The target is a neocarzinostatin family protein from Kribbella, possibly just one domain of it.

Target sequence: MRFRTPALSALAAAAVVAAGITPAYAATGTGSITFQSTTCAFTLNYAGGPPPAAVDLQSFVLDSSCSAAGTGSGQLTFGPGDQATLTGTVSVTRPISCTYSAALKGTYSGNAVTFPTQAVPKKSGSFLCPNPANIAISLNL

Starting minibinder: NTKKEVLRDLKKFRKFIEEGGDLNSEEYKFYIKRLKKAEKKLKKSIDGEKFKEVKLVLEAIMNSKNRNFIFDRLSMVIDYLEKIV

All structures and binding changes here are computed from modelled interfaces, and none was measured.

The first variant carried K50N and L56F, and its predicted target binding was diminished. Both positions sit on the binder's third helix. N50 lay against the target's F127 as the lysine had, and F56 only grazed the target's P95, just like the leucine. The contacts therefore did not explain the loss, and the starting sequence remained the working design.

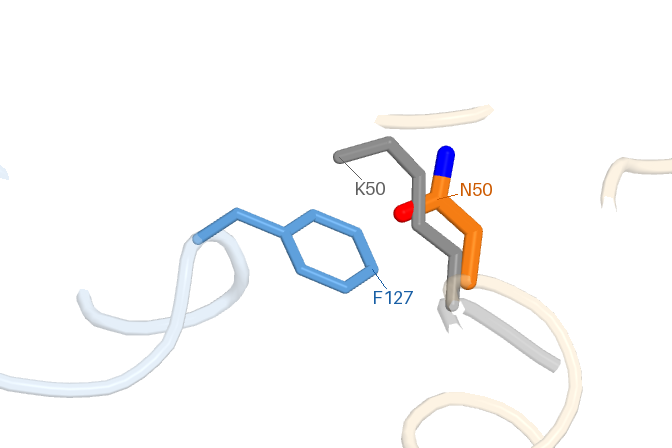
K50N beside target F127, with the old side chain in gray, the new one in orange and target residues in blue. In every panel, a dashed line is a polar contact in that particular model; the text counts only contacts that most of the models share.

When K50N was introduced with F69Y, predicted binding held steady. N50 again rested on the target's F127. On the fourth helix, F69 had brushed the target's T38 and R94, and the tyrosine made similarly light contact with T38, C66, S67 and P95. Neither mutation was kept. The comparison hints that L56F caused the earlier loss, although F69Y could have masked a cost of K50N.

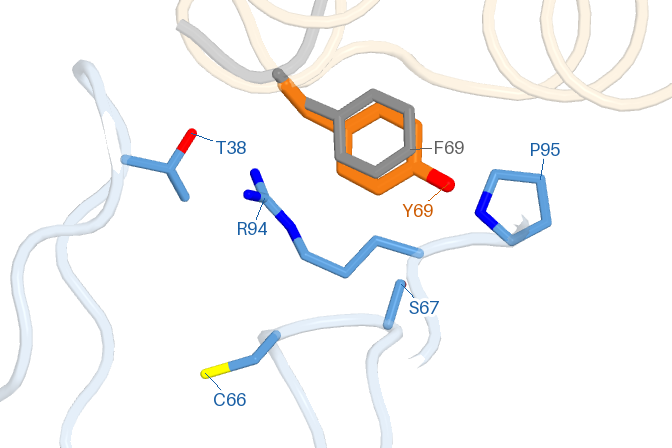
F69Y with target T38, C66, S67, R94 and P95.

Binding-wise, the E53D variant was predicted to be unchanged. E53, on the third helix, had hydrogen-bonded to the target's S126 and leaned on F127. The shorter aspartate kept the hydrogen bond but rested on the target's I96 instead, while binder V54 lost touch with F127. Either carboxylate apparently suited the serine hydroxyl, and E53 stayed.

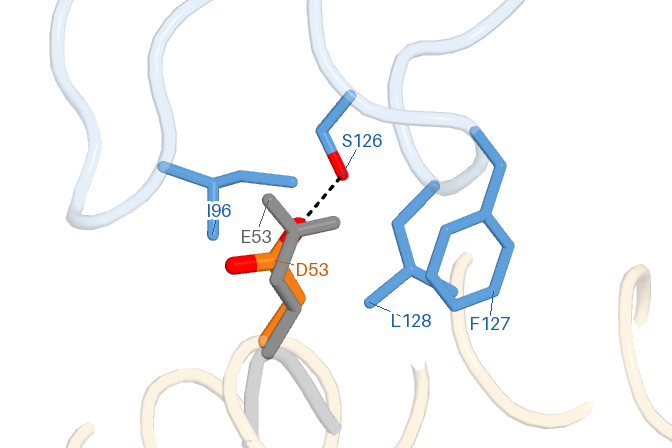
E53D with target I96, S126, F127 and L128.

For K50W with L56Y, the computed result was a large loss relative to the working design. W50 still contacted the target's F127, Y56 sat more firmly on P95 than the leucine had, and binder M76 picked up the target's P130. That added packing does not explain the drop. Both variants with an aromatic at 56 had now lost ground, but neither isolated it. The pair was discarded.

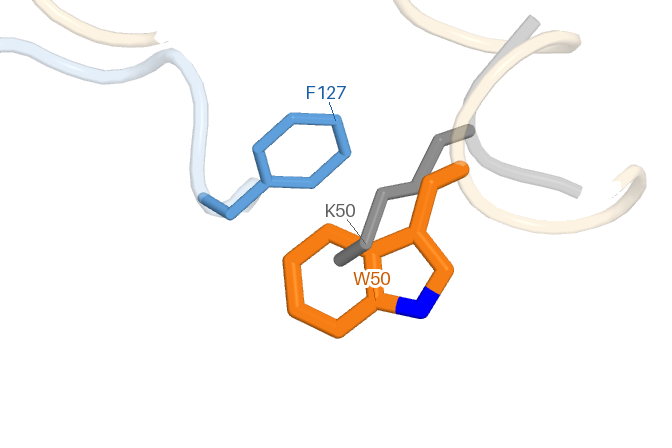
K50W next to target F127.

With N66D introduced, the model showed tighter binding. N66, in the loop before the fourth helix, had made no lasting contact with the target. The aspartate settled against the target's S67 and hydrogen-bonded to it. A carboxylate is a stronger hydrogen-bond acceptor than an amide of the same size, which may be why it engaged this serine. N66D was carried into the working design.

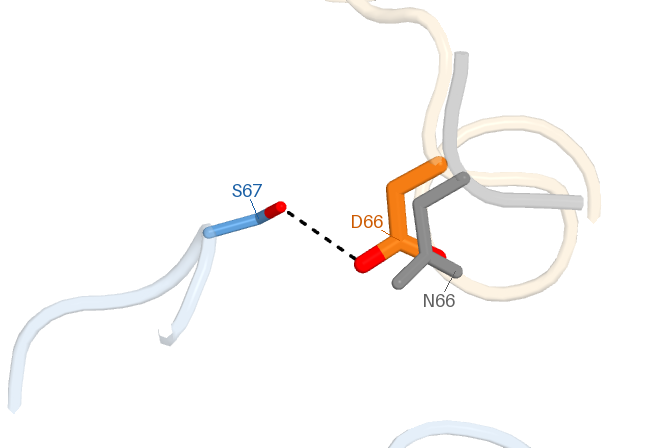
N66D next to target S67.

E53L weakened predicted binding to the target. The leucine contacted the target's I96 and F127, and binder M76 gained contact with I96, but the hydrogen bond to S126 was gone. Since aspartate had kept that bond at no cost, the likely reading is that leucine's packing did not repay the lost polar contact. E53 was retained.

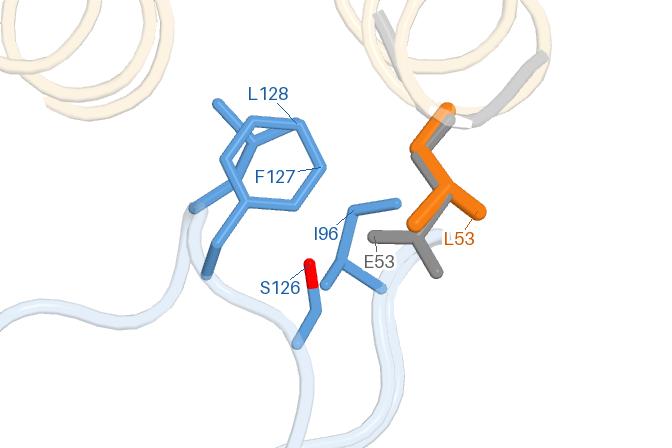
E53L with target I96, S126, F127 and L128.

Mutant D66S had diminished binding in the prediction. The serine lost both the hydrogen bond and the close contact with the target's S67, and binder F69 came away from S67 too. A short, neutral side chain seemed unable to hold this loop against the target, so D66 stayed.

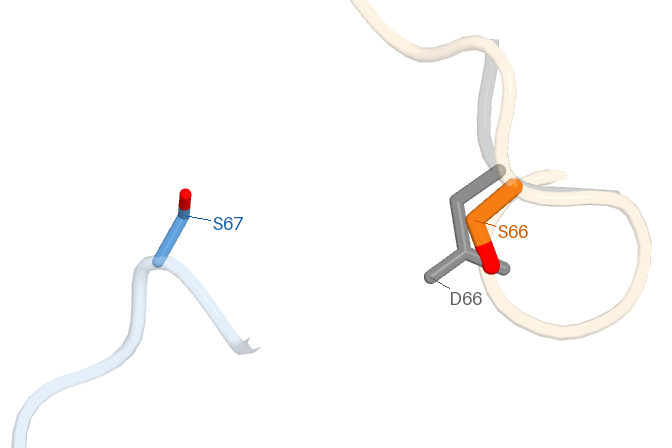
D66S next to target S67.

When S45A was introduced, modelled binding stayed level. Position 45 lies on the second helix, and neither serine nor alanine made regular contact with the target. Removing a hydroxyl there gave the interface nothing new, and the mutation was not kept.

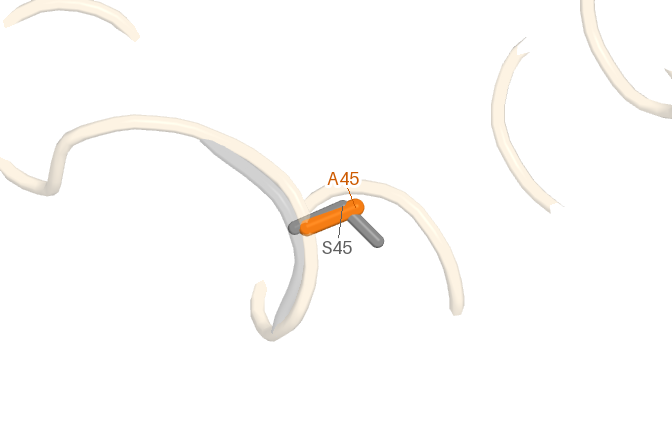
S45A, with no target residue close enough to be drawn.

In terms of predicted binding, the variant with V57D and D66Q was severely impaired. V57, on the third helix, had sat against the target's P95 and I96, while D66 had bonded to S67. The variant could not be placed on the target with confidence, so its contacts are unknown. Putting a charge against nonpolar residues is usually costly, but the loop aspartate was removed at the same time and either could be responsible. Both mutations were dropped.

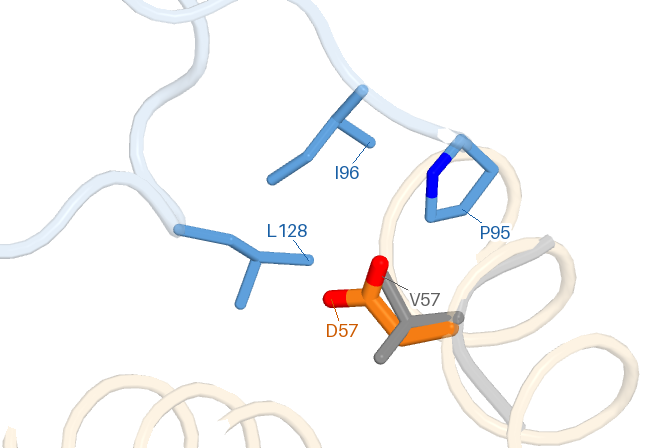
V57D, with the variant laid onto the earlier design's pose, near target P95, I96 and L128.

The K50G variant came out as a predicted loss relative to the working design. The lysine had lain against the target's F127, which glycine hardly reached. As asparagine had also made that contact, having a side chain there may matter more than its charge. Glycine also tends to destabilize helices. K50 stayed.

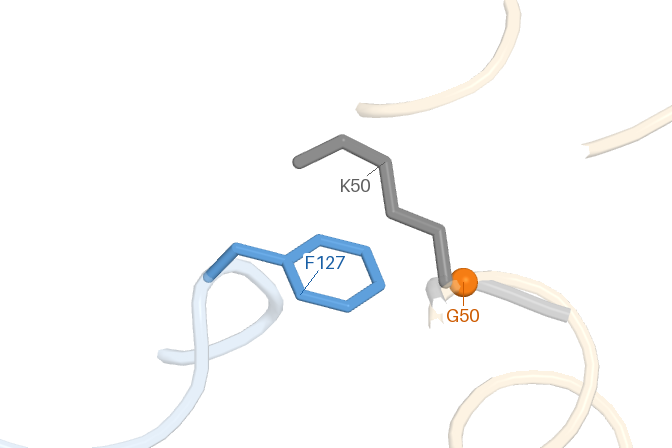
K50G next to target F127.

Introducing V57L with D66K gave much looser predicted binding. L57 kept the target's P95 and I96 and reached L128, while K66 traded the S67 contacts for a hydrogen bond to the backbone of the target's S65. Binder E53 and L56 moved onto I96, L56 left P95, and F69 left R94. Binder R73 also ended up near the target's R94, positive against positive. The lost S67 bond, that repulsion or crowding by leucine could each have contributed, and neither mutation was kept.

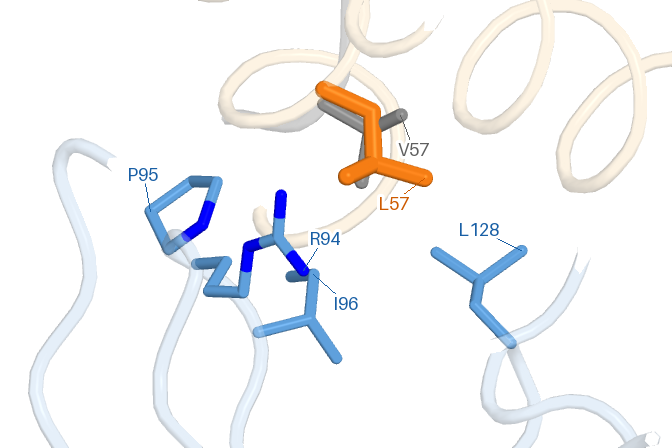
V57L with target R94, P95, I96 and L128.

L56D with R73Q strengthened predicted binding. L56 had rested on the target's P95, which the aspartate only skimmed. R73, on the fourth helix, had hydrogen-bonded to the backbone of the target's R94, whereas the glutamine lay against P95. Binder S64 gained a hydrogen bond to S67, E53 closed in on S126, and F69 moved from R94 to T38, while V57 let go of P95.

Both mutations made the binder less positive near the target's R94, which the starting R73 had approached closely. That is a plausible reason for the gain, though neither was tried alone. Both joined N66D in the working design.

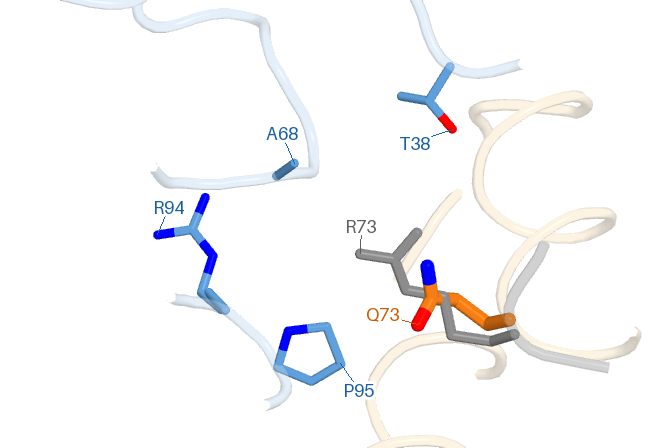
R73Q with target T38, A68, R94 and P95.

In the mutant with R8S and K65G, predicted binding was preserved. Position 8 is on the first helix and position 65 is in the loop beside D66, and neither engaged the target before or after. Removing positive charge evidently did little at these positions, and the working design stayed as it was.

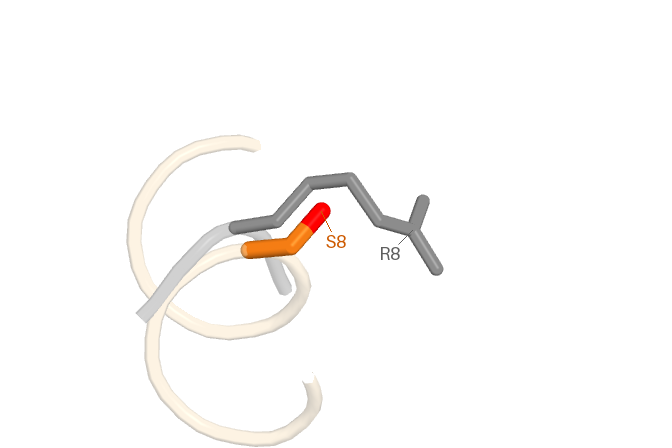
R8S, with no target residue near enough to show.

When E53D was introduced together with M76N, computed binding held steady. D53 again kept the bond to the target's S126 and shifted from F127 to I96, while binder V54 gained F127. M76, on the fourth helix, had nestled against the target's I96, L128 and P130, but the asparagine only brushed the last two. Losing that much nonpolar contact might have been expected to hurt, and the new contacts of D53 and V54 may have compensated. Neither mutation was adopted.

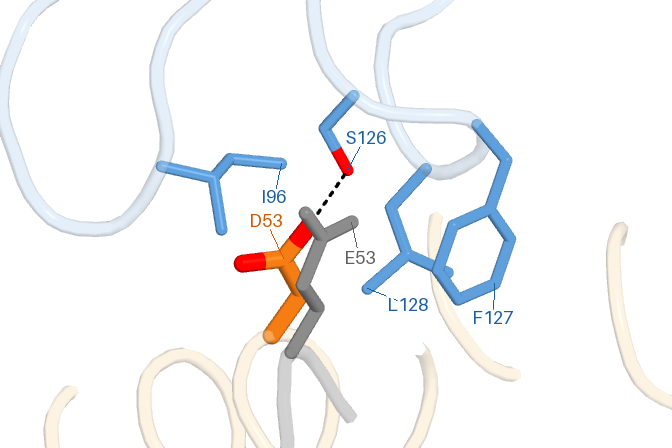
E53D alongside target I96, S126, F127 and L128.

As for binding, the N68S variant was predicted to be impaired. N68, at the start of the fourth helix, had hydrogen-bonded through its own backbone to the target's S37 and T38. The serine touched both but made neither bond. The S64 bond to the target's S67 also disappeared, as did the packing of E53 on S126 and of F69 on T38. The asparagine probably helped seat this end of the helix, and it was retained.

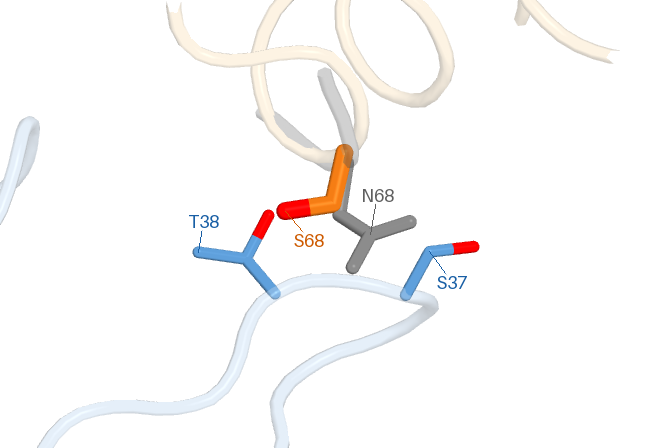
N68S with target S37 and T38.

For V57I with F69K, the predicted result was a loss against the working design. I57 kept the target's I96 and added P95. F69 had fitted among the target's T38, S67, A68 and P95, with its backbone bonded to T38. The lysine gave all that up and lay against the like-charged R94. Binder Q73 gained a bond to the R94 backbone, but the bonds from S64 to S67 and N68 to S37 were lost, along with E53's packing on S126. F69K looks the likelier cause, though it was not isolated, and both were dropped.

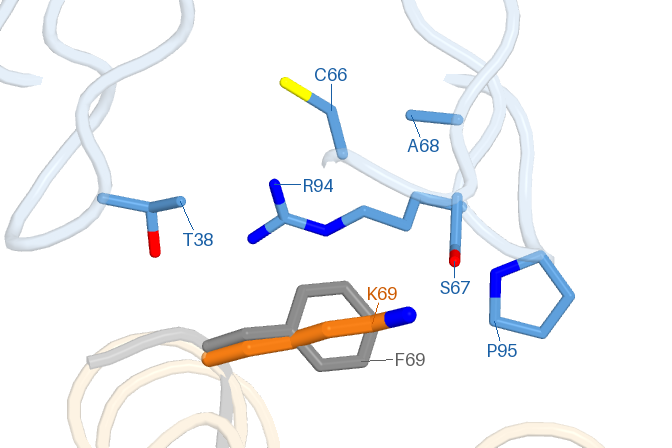
F69K with target T38, C66, S67, A68, R94 and P95.

With E53F and Q73W introduced, the model showed steady binding. F53 could not hydrogen-bond to the target's S126, but it covered I96, S126 and F127. W73 extended the glutamine's P95 contact to I96 and P130. Binder V57 regained P95, while M76 lost I96 and L128. The broad aromatic contacts may have offset the missing bond in a way leucine alone had not. With no net gain, neither was kept.

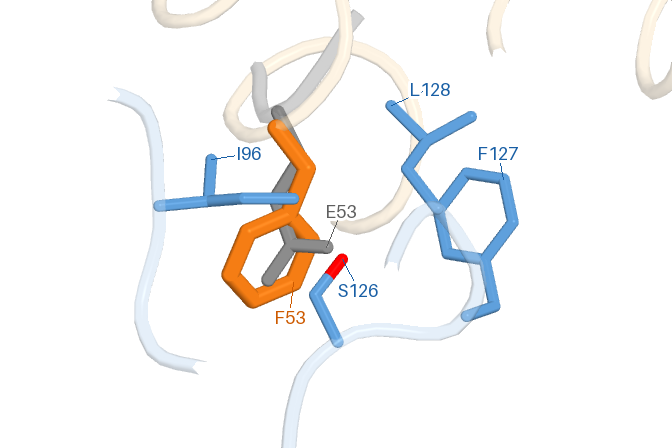
E53F with target I96, S126, F127 and L128.

E53Q with V54P weakened computed binding. Q53 kept the bond to the target's S126 and the contact with F127, and added L128. P54 touched L128 as the valine had, although binder M76 lost it. These modest shifts explain little. Proline lacks the backbone NH that a helix relies on, so distortion of the third helix is a reasonable guess, but the lost charge at 53 could also matter. Neither mutation was carried forward.

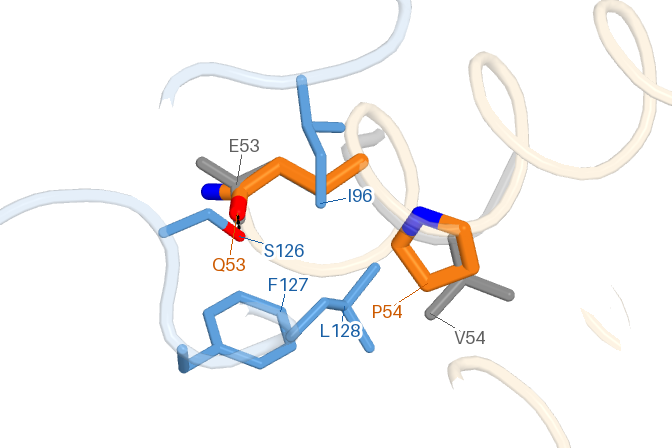
E53Q and V54P with target I96, S126, F127 and L128.

The best design overall carried L56D, N66D and R73Q. It was predicted to bind far better than the starting sequence, and its interface was modelled with confidence.

Final sequence: NTKKEVLRDLKKFRKFIEEGGDLNSEEYKFYIKRLKKAEKKLKKSIDGEKFKEVKDVLEAIMNSKDRNFIFDQLSMVIDYLEKIV

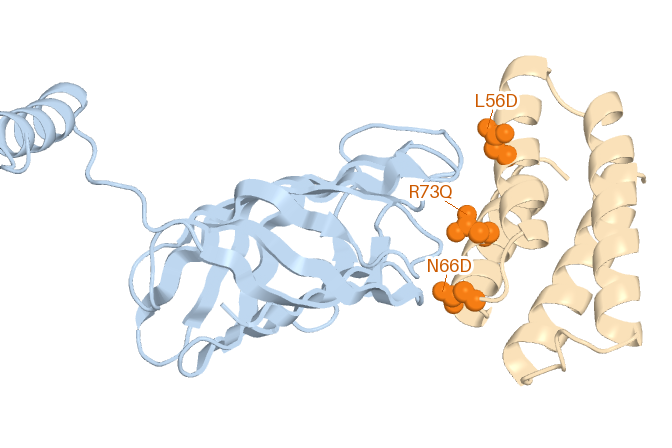
The whole final complex, with the target in pale blue, the binder in pale orange and the side chains that differ from the start as orange spheres.

For this target, the predictions favor nonpolar cover over P95, I96, F127, L128 and P130, supplied by the binder's third and fourth helices. Binder V54, V57, A60, M76 and Y80 provided much of it, although M76N was tolerated alongside E53D. Position 50 appears to need a side chain that reaches the target's F127. Position 53 is well served by a carboxylate that bonds to S126.

They also favor hydrogen bonds to the target's S37, T38 and S67. Binder N68 and F69 bonded through their backbones, with the F69 ring filling the space beside P95. D72, which was never varied, bonded to both S37 and T38. Aspartate was the best residue tried at 66, even though S64 supplied the S67 bond in the final model. Near the target's P95 and R94, the favored pairing was an acidic residue at 56 and a neutral one at 73.

The clearest things to avoid are glycine at 50, leucine at 53 and serine at 66 or 68, each of which lowered predicted binding alone. Combined mutations also argue, less firmly, against positive charge near the target's R94, aromatics at 56, aspartate at 57 and proline at 54. Larger side chains often added contacts, but none improved predicted binding.